# Side-chain changes in a nanobody against a universal stress protein

The target is a universal stress protein, or possibly one domain of it: MKDILIAVDGSAKTISKGMRLSVAKTLSNVCPDSKILFCQITDKNIIELDIDLFFKYDHLLCGTKADIDLIYSIDDFDHKFLITDNSNIESSENLNVILY

The starting nanobody, numbered sequentially along its chain: QVQLQESGGGLVQPGGSLRLSCAASGFVRYANIKGWFRQAPGKEREFVAASSKSGGSTNYADSVKGRFTISTDNAKNTVYLQMNSLNSGDTAVYYCAAALRKYIPWDDPDEYGYWGQGTQVTVSS

The two are predicted to dock like this:
Amino acid sequence: MKDILIAVDGSAKTISKGMRLSVAKTLSNVCPDSKILFCQITDKNIIELDIDLFFKYDHLLCGTKADIDLIYSIDDFDHKFLITDNSNIESSENLNVILY
Amino acid sequence: QVQLQESGGGLVQPGGSLRLSCAASGFVRYANIKGWFRQAPGKEREFVAASSKSGGSTNYADSVKGRFTISTDNAKNTVYLQMNSLNSGDTAVYYCAAALRKYIPWDDPDEYGYWGQGTQVTVSS
Repeated sequence: MKDILIAVDGSAKTISKGMRLSVAKTLSNVCPDSKILFCQITDKNIIELDIDLFFKYDHLLCGTKADIDLIYSIDDFDHKFLITDNSNIESSENLNVILY
Repeated sequence: QVQLQESGGGLVQPGGSLRLSCAASGFVRYANIKGWFRQAPGKEREFVAASSKSGGSTNYADSVKGRFTISTDNAKNTVYLQMNSLNSGDTAVYYCAAALRKYIPWDDPDEYGYWGQGTQVTVSS
């Protein structure tokens, strides 16, 4: 069983179709027996999200610019995914960036 | 969402002791730094103590060194502040705070992304 972090970029205040599709694709690509923690990332905090509510409502919590150093500061996950529209963020060995 | 909850505040005589607790939930459980700040009426919030996630590194304000001890219980996601030899200058609202980042100035409240609601400590003669 793997501990998986899936994060959406909190700077996007509305949940777009592209963001939803990217999250859905990412969920379908992880092992079914994985422990998944779904969250929003902001400039100071990481906020747990409910996956069902994410697909039901049109907007995230009031967010600020995502700071990816927060994701890198947490070593507790085997795999980390960041869904973002910021093309300046690059994937690394320990972070899979999904552009939407 | 409340992700840090303080407890253990109260009224204590000078020279007495008190132990504060701060229970972490949500992503705060993964924070690299947890600590305590305090604010007396009419004063700015000041740093008291902070600890690394492992408990292996600690830092204290000069005014509390030797009297206060910060400790962690990672199984309970709780950080503690043992306060001994209390005096009237220790009267304040004590706030638990947490930062996800490792390499920050630990005494800078602007670097902490998570805050509790505070617990009152009163040292009365």

All structures and binding effects described here are predicted by computation, and none has been measured.

## Step 1: Lys53His

Lys53His, in the nanobody's CDR2, makes computed binding go down. Histidine is shorter than lysine and usually uncharged, but neither design can be placed reliably on the target, so no particular contact can be blamed. The starting sequence remains the template, the best design so far, on which each change is made.

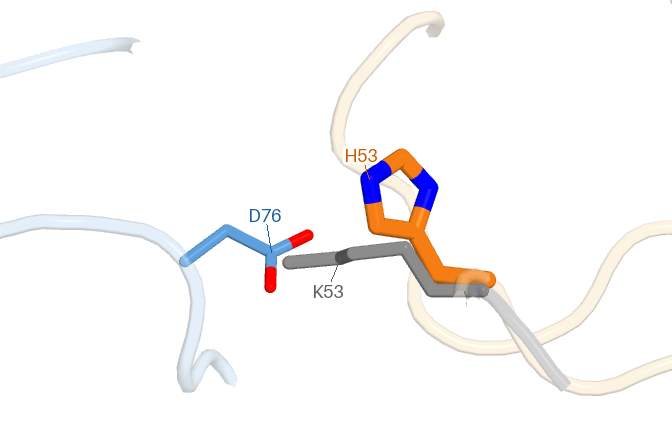
Lys53His near target Asp76, with the old binder laid onto the new pose, the old side chain gray, the new one orange and target residues blue. The close-ups each come from a single predicted structure, whose polar contacts are dashed; only those that persist from model to model count as bonds in the text.

## Step 2: Tyr114Phe

With Tyr114Phe in CDR3, the modelled interaction gets weaker. The change keeps the aromatic ring and removes the hydroxyl that lets tyrosine form side-chain hydrogen bonds. The binding position is uncertain before and after, leaving the cause open. Tyr114 stays.

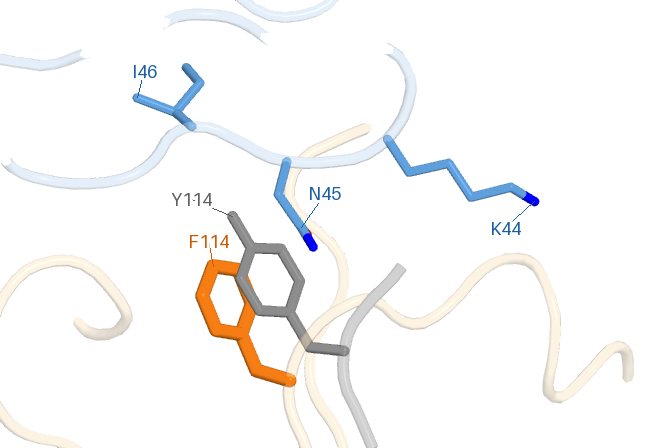
Tyr114Phe with target Lys44, Asn45 and Ile46.

## Step 3: Val28Ala, Leu100Ser and Arg101Lys

Val28Ala in CDR1, combined with Leu100Ser and Arg101Lys in CDR3, is favored by the calculation, and a defined binding mode appears for the first time. Lys101 forms a salt bridge with target Asp67 and rests against Asp69 and Leu70 in the neighboring helix. Ser100 grazes target Leu70 and Ser73, while Ala28 makes no lasting contact.

Lysine suits this patch, offering a charged tip for the acid and a hydrocarbon stem for the leucine. Smaller side chains may also let the loops settle, but no single change can take the credit. All three enter the template.

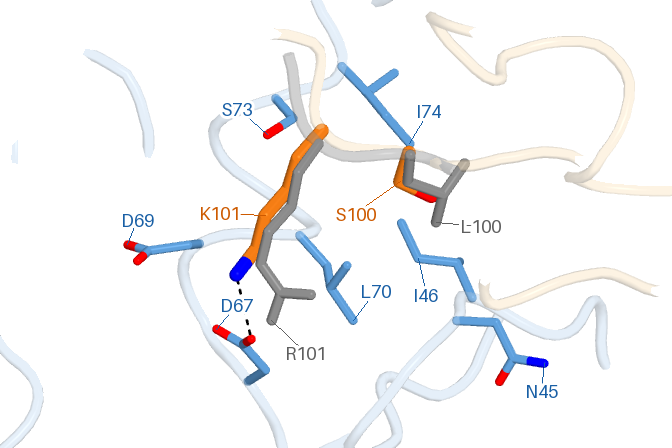
Leu100Ser and Arg101Lys with target Asp67, Asp69, Leu70 and Ser73.

## Step 4: Pro109Glu

Pro109Glu in CDR3 leaves computed binding about level. Neither residue stays in contact with the target, and this template seems to tolerate a more flexible, negatively charged residue here. With nothing gained, Pro109 is kept.

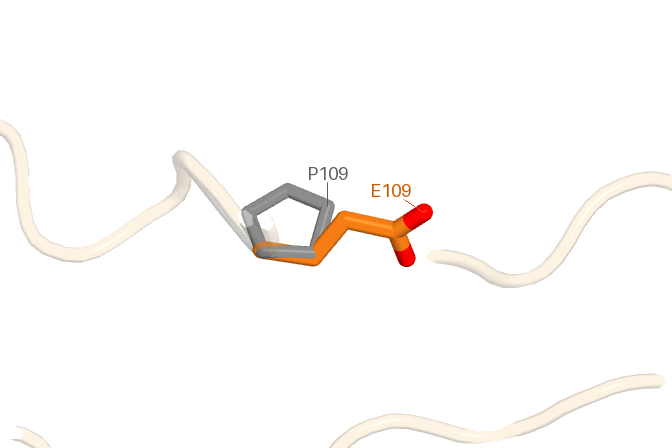
Pro109Glu, with no target residue close enough to draw.

## Step 5: Lys53Ile

Lys53Ile underperforms in silico. In the template, Lys53 reaches from CDR2 to form a salt bridge with Asp76 in a target loop. Isoleucine is branched and nonpolar, with no way to pair with an acid, and the variant has no dependable placement. Histidine also fared worse here, which suggests that a long, positively charged side chain is preferred. The lysine remains.

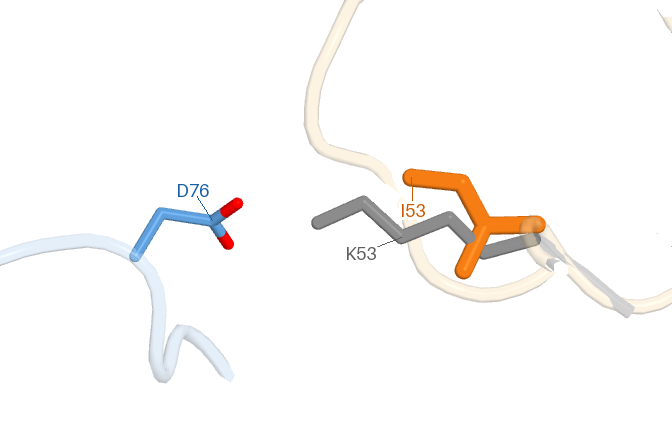
Lys53Ile near target Asp76, with the variant laid onto the earlier design's pose.

## Step 6: Tyr30Lys

Computed binding drops sharply with Tyr30Lys in CDR1. The template's tyrosine lies against target Leu37, Ile74, Asp76 and Phe77, a mostly hydrophobic patch well suited to a broad ring. With lysine, the model no longer settles on a binding mode. A thin, charged chain probably covers this surface poorly, even with an aspartate nearby. Tyr30 is retained.

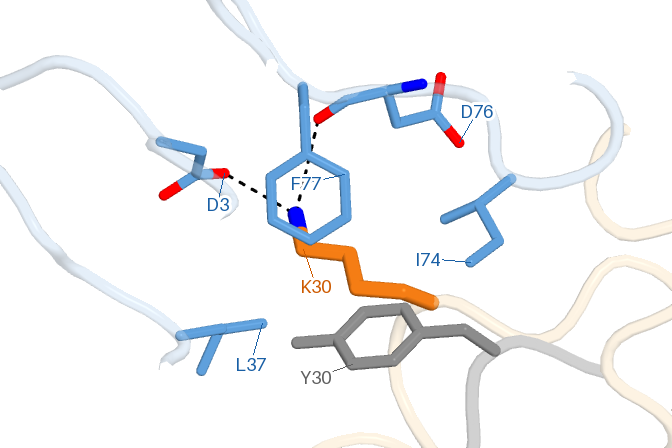
Tyr30Lys with target Leu37, Ile74, Asp76 and Phe77.

## Step 7: Pro105Asp

The modelled interaction gets stronger with Pro105Asp in CDR3. Neither proline nor aspartate holds a contact with the target, so the interface does not explain the gain. Freeing the backbone from proline's ring might help the loop take a useful shape. Asp105 joins the template.

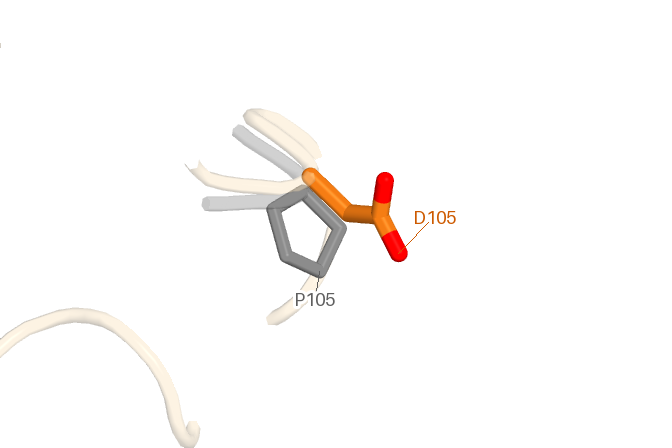
Pro105Asp, with no target residue near enough to show.

## Step 8: Phe27Met

Phe27Met in CDR1 outperforms the template in silico. Phenylalanine touches target Leu5, Leu37, Cys39, Ile46, Glu48 and Phe77, whereas methionine keeps only Leu5, Ile46 and Glu48, all on strands. Touching more residues is therefore not always an advantage. Methionine is hydrophobic but flexible, and may fit these strands more comfortably than a rigid ring. Met27 is carried forward.

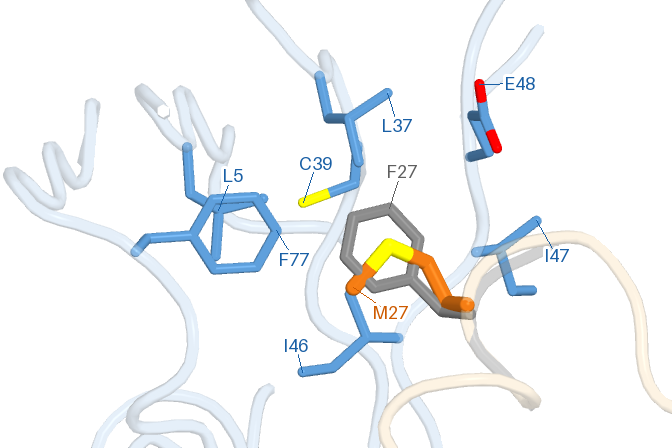
Phe27Met with target Leu5, Leu37, Cys39, Ile46, Glu48 and Phe77.

## Step 9: Met27Phe, Lys101Asn and Ile104Val

Met27Phe in CDR1, together with Lys101Asn and Ile104Val in CDR3, is strongly disfavored by the calculation. The variant cannot be positioned with confidence. It gives up the methionine against target Leu5, Ile46 and Glu48, as well as the lysine paired with Asp67; Ile104 has no regular contact to lose. Since phenylalanine at 27 supported a defined complex earlier, the missing charge is a reasonable suspect, though this step cannot separate the effects. None of the changes is kept.

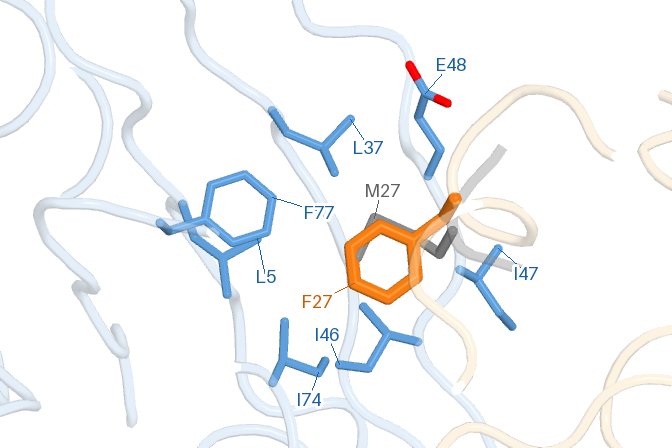
Met27Phe with target Leu5, Leu37, Ile46, Glu48 and Phe77.

## Step 10: Pro109Glu

Pro109Glu, now made on the template carrying Asp105 and Met27, sends computed binding far down. Position 109 again has no stable contact with the target in either form, so contacts offer no explanation. Perhaps CDR3, having already exchanged one proline for an acid, cannot absorb a second such exchange. A change that is neutral in one background can be costly in another. Pro109 stays.

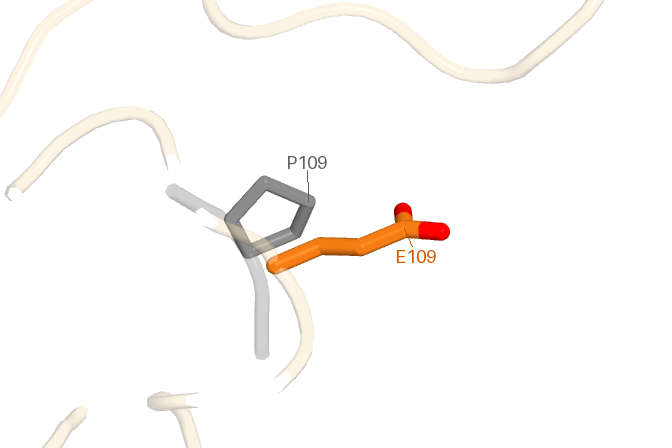
Pro109Glu, with no target residue within drawing range.

## Step 11: Met27Trp

Met27Trp makes the modelled interaction much weaker. Methionine's fit against target Leu5, Ile46 and Glu48 gives way to an uncertain placement of the nanobody. Tryptophan's rigid double ring may be too bulky for a site where methionine already does better than phenylalanine. The template is unchanged.

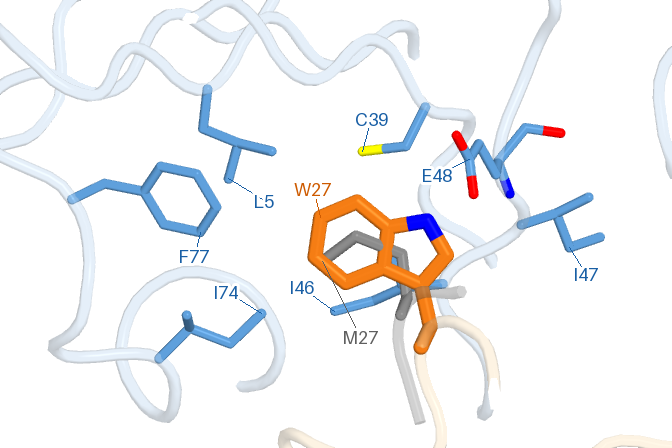
Met27Trp with target Leu5, Ile46, Glu48 and Phe77.

## Step 12: Met27Leu

Met27Leu underperforms by a wide margin in silico. Leucine is hydrophobic and close to methionine in size, yet the model finds no reliable arrangement to replace the one against target Leu5, Ile46 and Glu48. Taken with the aromatic variants, this points to shape: an unbranched, flexible chain may adapt where a forked or ringed one fits less well. Met27 remains.

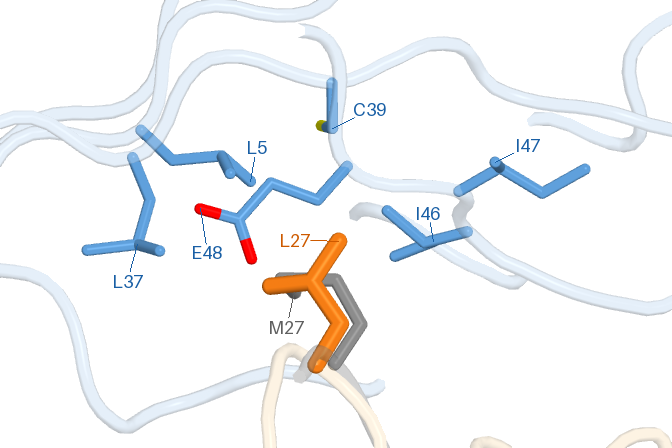
Met27Leu with target Leu5, Ile46 and Glu48.

## Step 13: Tyr30Phe, Asp110Leu and Tyr114Trp

Computed binding falls steeply when Tyr30Phe in CDR1 accompanies Asp110Leu and Tyr114Trp in CDR3. In the template, Tyr30 covers target Leu37, Ile74, Asp76 and Phe77, and the backbone of Asp110 hydrogen-bonds to target Lys44. Tyr114 leans on target Asn45 and hydrogen-bonds to the backbone of Ile46.

The variant has no well-defined position on the target. Each change removes a side-chain oxygen group in favor of a more hydrophobic residue, which may suit these partly polar contacts badly, but the blame cannot be divided. All three are discarded.

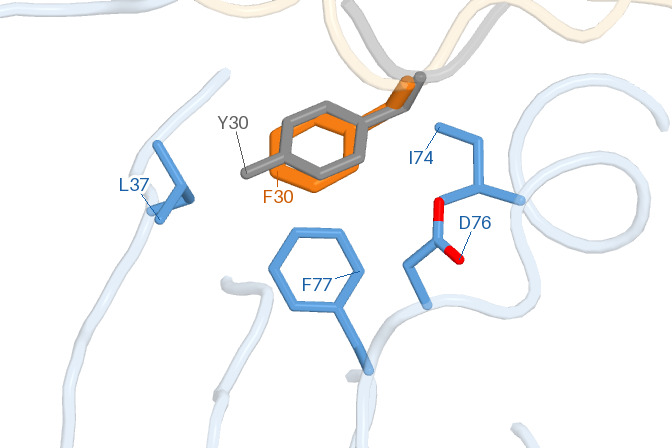
Tyr30Phe with target Leu37, Ile74, Asp76 and Phe77.

## Step 14: Asp110Gly, Gly113Asp and Tyr114Phe

The calculation heavily disfavors the CDR3 combination of Asp110Gly, Gly113Asp and Tyr114Phe. The original residues hydrogen-bond along the target stretch of Lys44, Asn45 and Ile46, with Asp110 and Gly113 using their backbones. After the changes, the binding mode is unresolved. Moving a glycine could reshape the loop, and phenylalanine lacks tyrosine's hydroxyl, so several causes are plausible. The template keeps its residues.

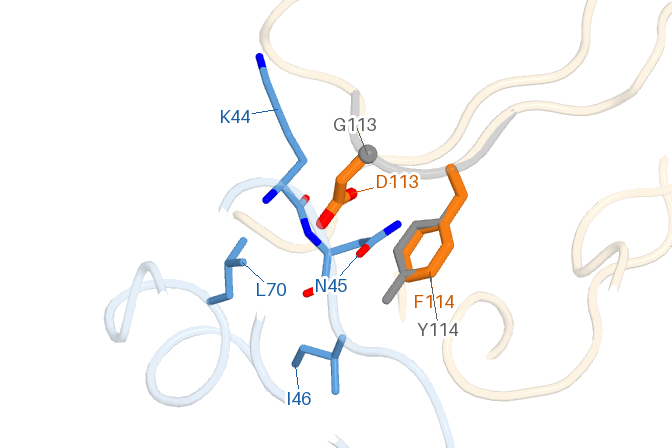
Gly113Asp and Tyr114Phe near target Lys44, Asn45 and Ile46, with the variant laid onto the earlier design's pose.

## Step 15: Gly113Leu

With Gly113Leu in CDR3, the modelled interaction weakens greatly. The glycine's backbone hydrogen bond to target Asn45 is replaced by no trustworthy arrangement. Leucine has the backbone groups to make that bond, so its side chain probably crowds the approach or restricts the loop's shape. The aspartate variant is consistent with this reading, although it carried other changes. Gly113 is kept.

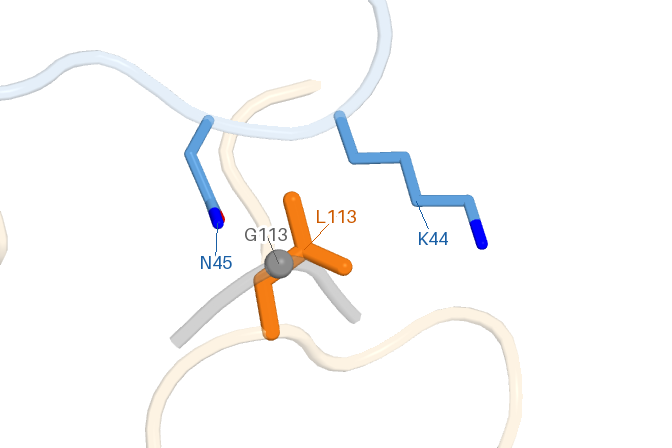
Gly113Leu with target Lys44 and Asn45.

## Step 16: Tyr30Thr

Tyr30Thr in CDR1 brings a large fall in computed binding, and the nanobody's placement becomes uncertain. Threonine has a hydroxyl but is probably too short to span target Leu37, Ile74, Asp76 and Phe77 as tyrosine does. Along with the lysine result, this suggests that the ring matters. Whether a ring alone would suffice is unknown, since phenylalanine was tested only in combination. Tyr30 stays.

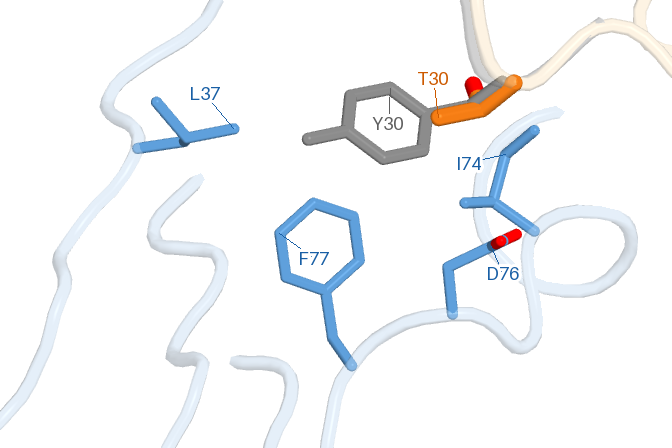
Tyr30Thr near target Leu37, Ile74, Asp76 and Phe77, with the variant laid onto the earlier design's pose.

## Step 17: Lys101Asn

On its own, Lys101Asn in CDR3 badly underperforms in silico. Lysine pairs with target Asp67 and lies along Asp69 and Leu70, while the shorter, neutral asparagine yields no convincing complex. Both charge and reach probably contribute. This change could by itself account for the loss in step 9, which leaves Ile104Val unjudged. Lys101 is retained.

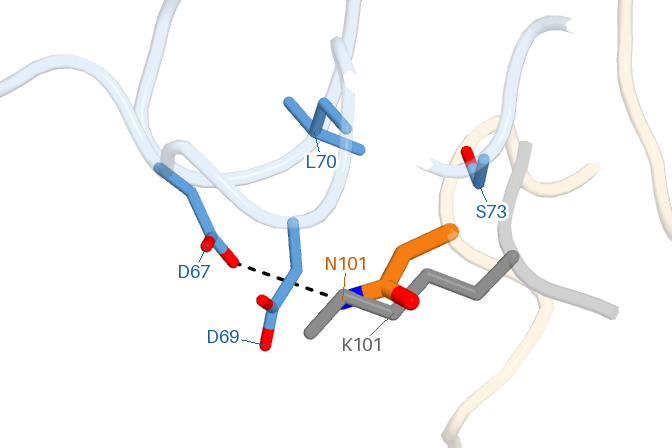
Lys101Asn with target Asp67, Asp69, Leu70 and Ser73.

## Step 18: Ala99Ser

Computed binding goes up with Ala99Ser in CDR3. Neither residue keeps a contact with the target, but the nanobody's Lys102 now rests against target Ser73. The added hydroxyl may act indirectly, adjusting the loop so that a neighbor sits closer. Ser99 enters the template.

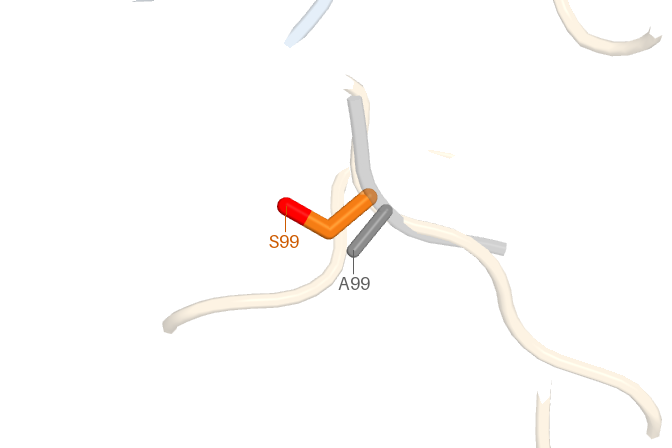
Ala99Ser, with no target residue close enough to appear.

## The resulting design

The best design overall carries Phe27Met, Val28Ala, Ala99Ser, Leu100Ser, Arg101Lys and Pro105Asp: QVQLQESGGGLVQPGGSLRLSCAASGMARYANIKGWFRQAPGKEREFVAASSKSGGSTNYADSVKGRFTISTDNAKNTVYLQMNSLNSGDTAVYYCAASSKKYIDWDDPDEYGYWGQGTQVTVSS

Its predicted binding is far better than that of the starting nanobody, and the modelled interface is moderately confident.

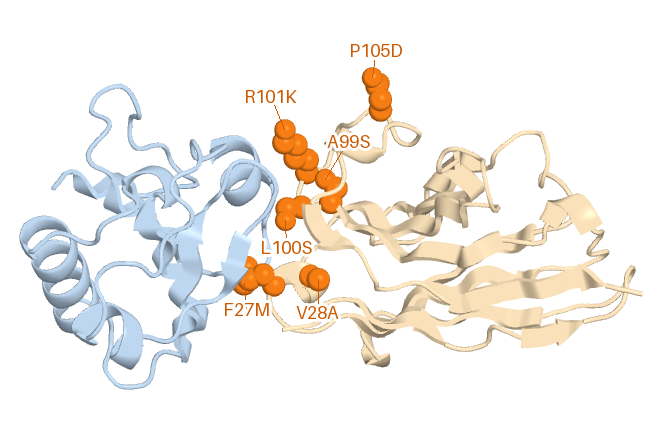
The whole final complex, with the target pale blue, the nanobody pale orange and the side chains that differ from the start as orange spheres.

## What this target wants from a binder

In CDR1, the predictions favor a flexible, unbranched hydrophobic residue, Met27, against target Leu5, Ile46 and Glu48, and the aromatic Tyr30 over target Leu37, Ile74, Asp76 and Phe77. The nanobody's Asn32 adds a hydrogen bond to the backbone of target Ser73, though this position was never varied.

The target's acidic loop residues are met by lysines in the model: Lys53 pairs with Asp76, Lys101 with Asp67, and the untested Lys102 with Asp75. Beside them, the small Ser100 and the stem of Lys101 lie against target Leu70. Further along CDR3, the predictions favor keeping Asp110, Gly113 and Tyr114, which hydrogen-bond to target Lys44, Asn45 and Ile46. Away from direct contact, they favor Ser99 and Asp105, with Pro109 left in place.

The calculations argue against branched or bulky residues at nanobody position 27, losing the ring at 30, removing the positive charge at 53 or 101, and adding a large side chain at 113. They also favor rechecking even an apparently harmless change whenever the template changes.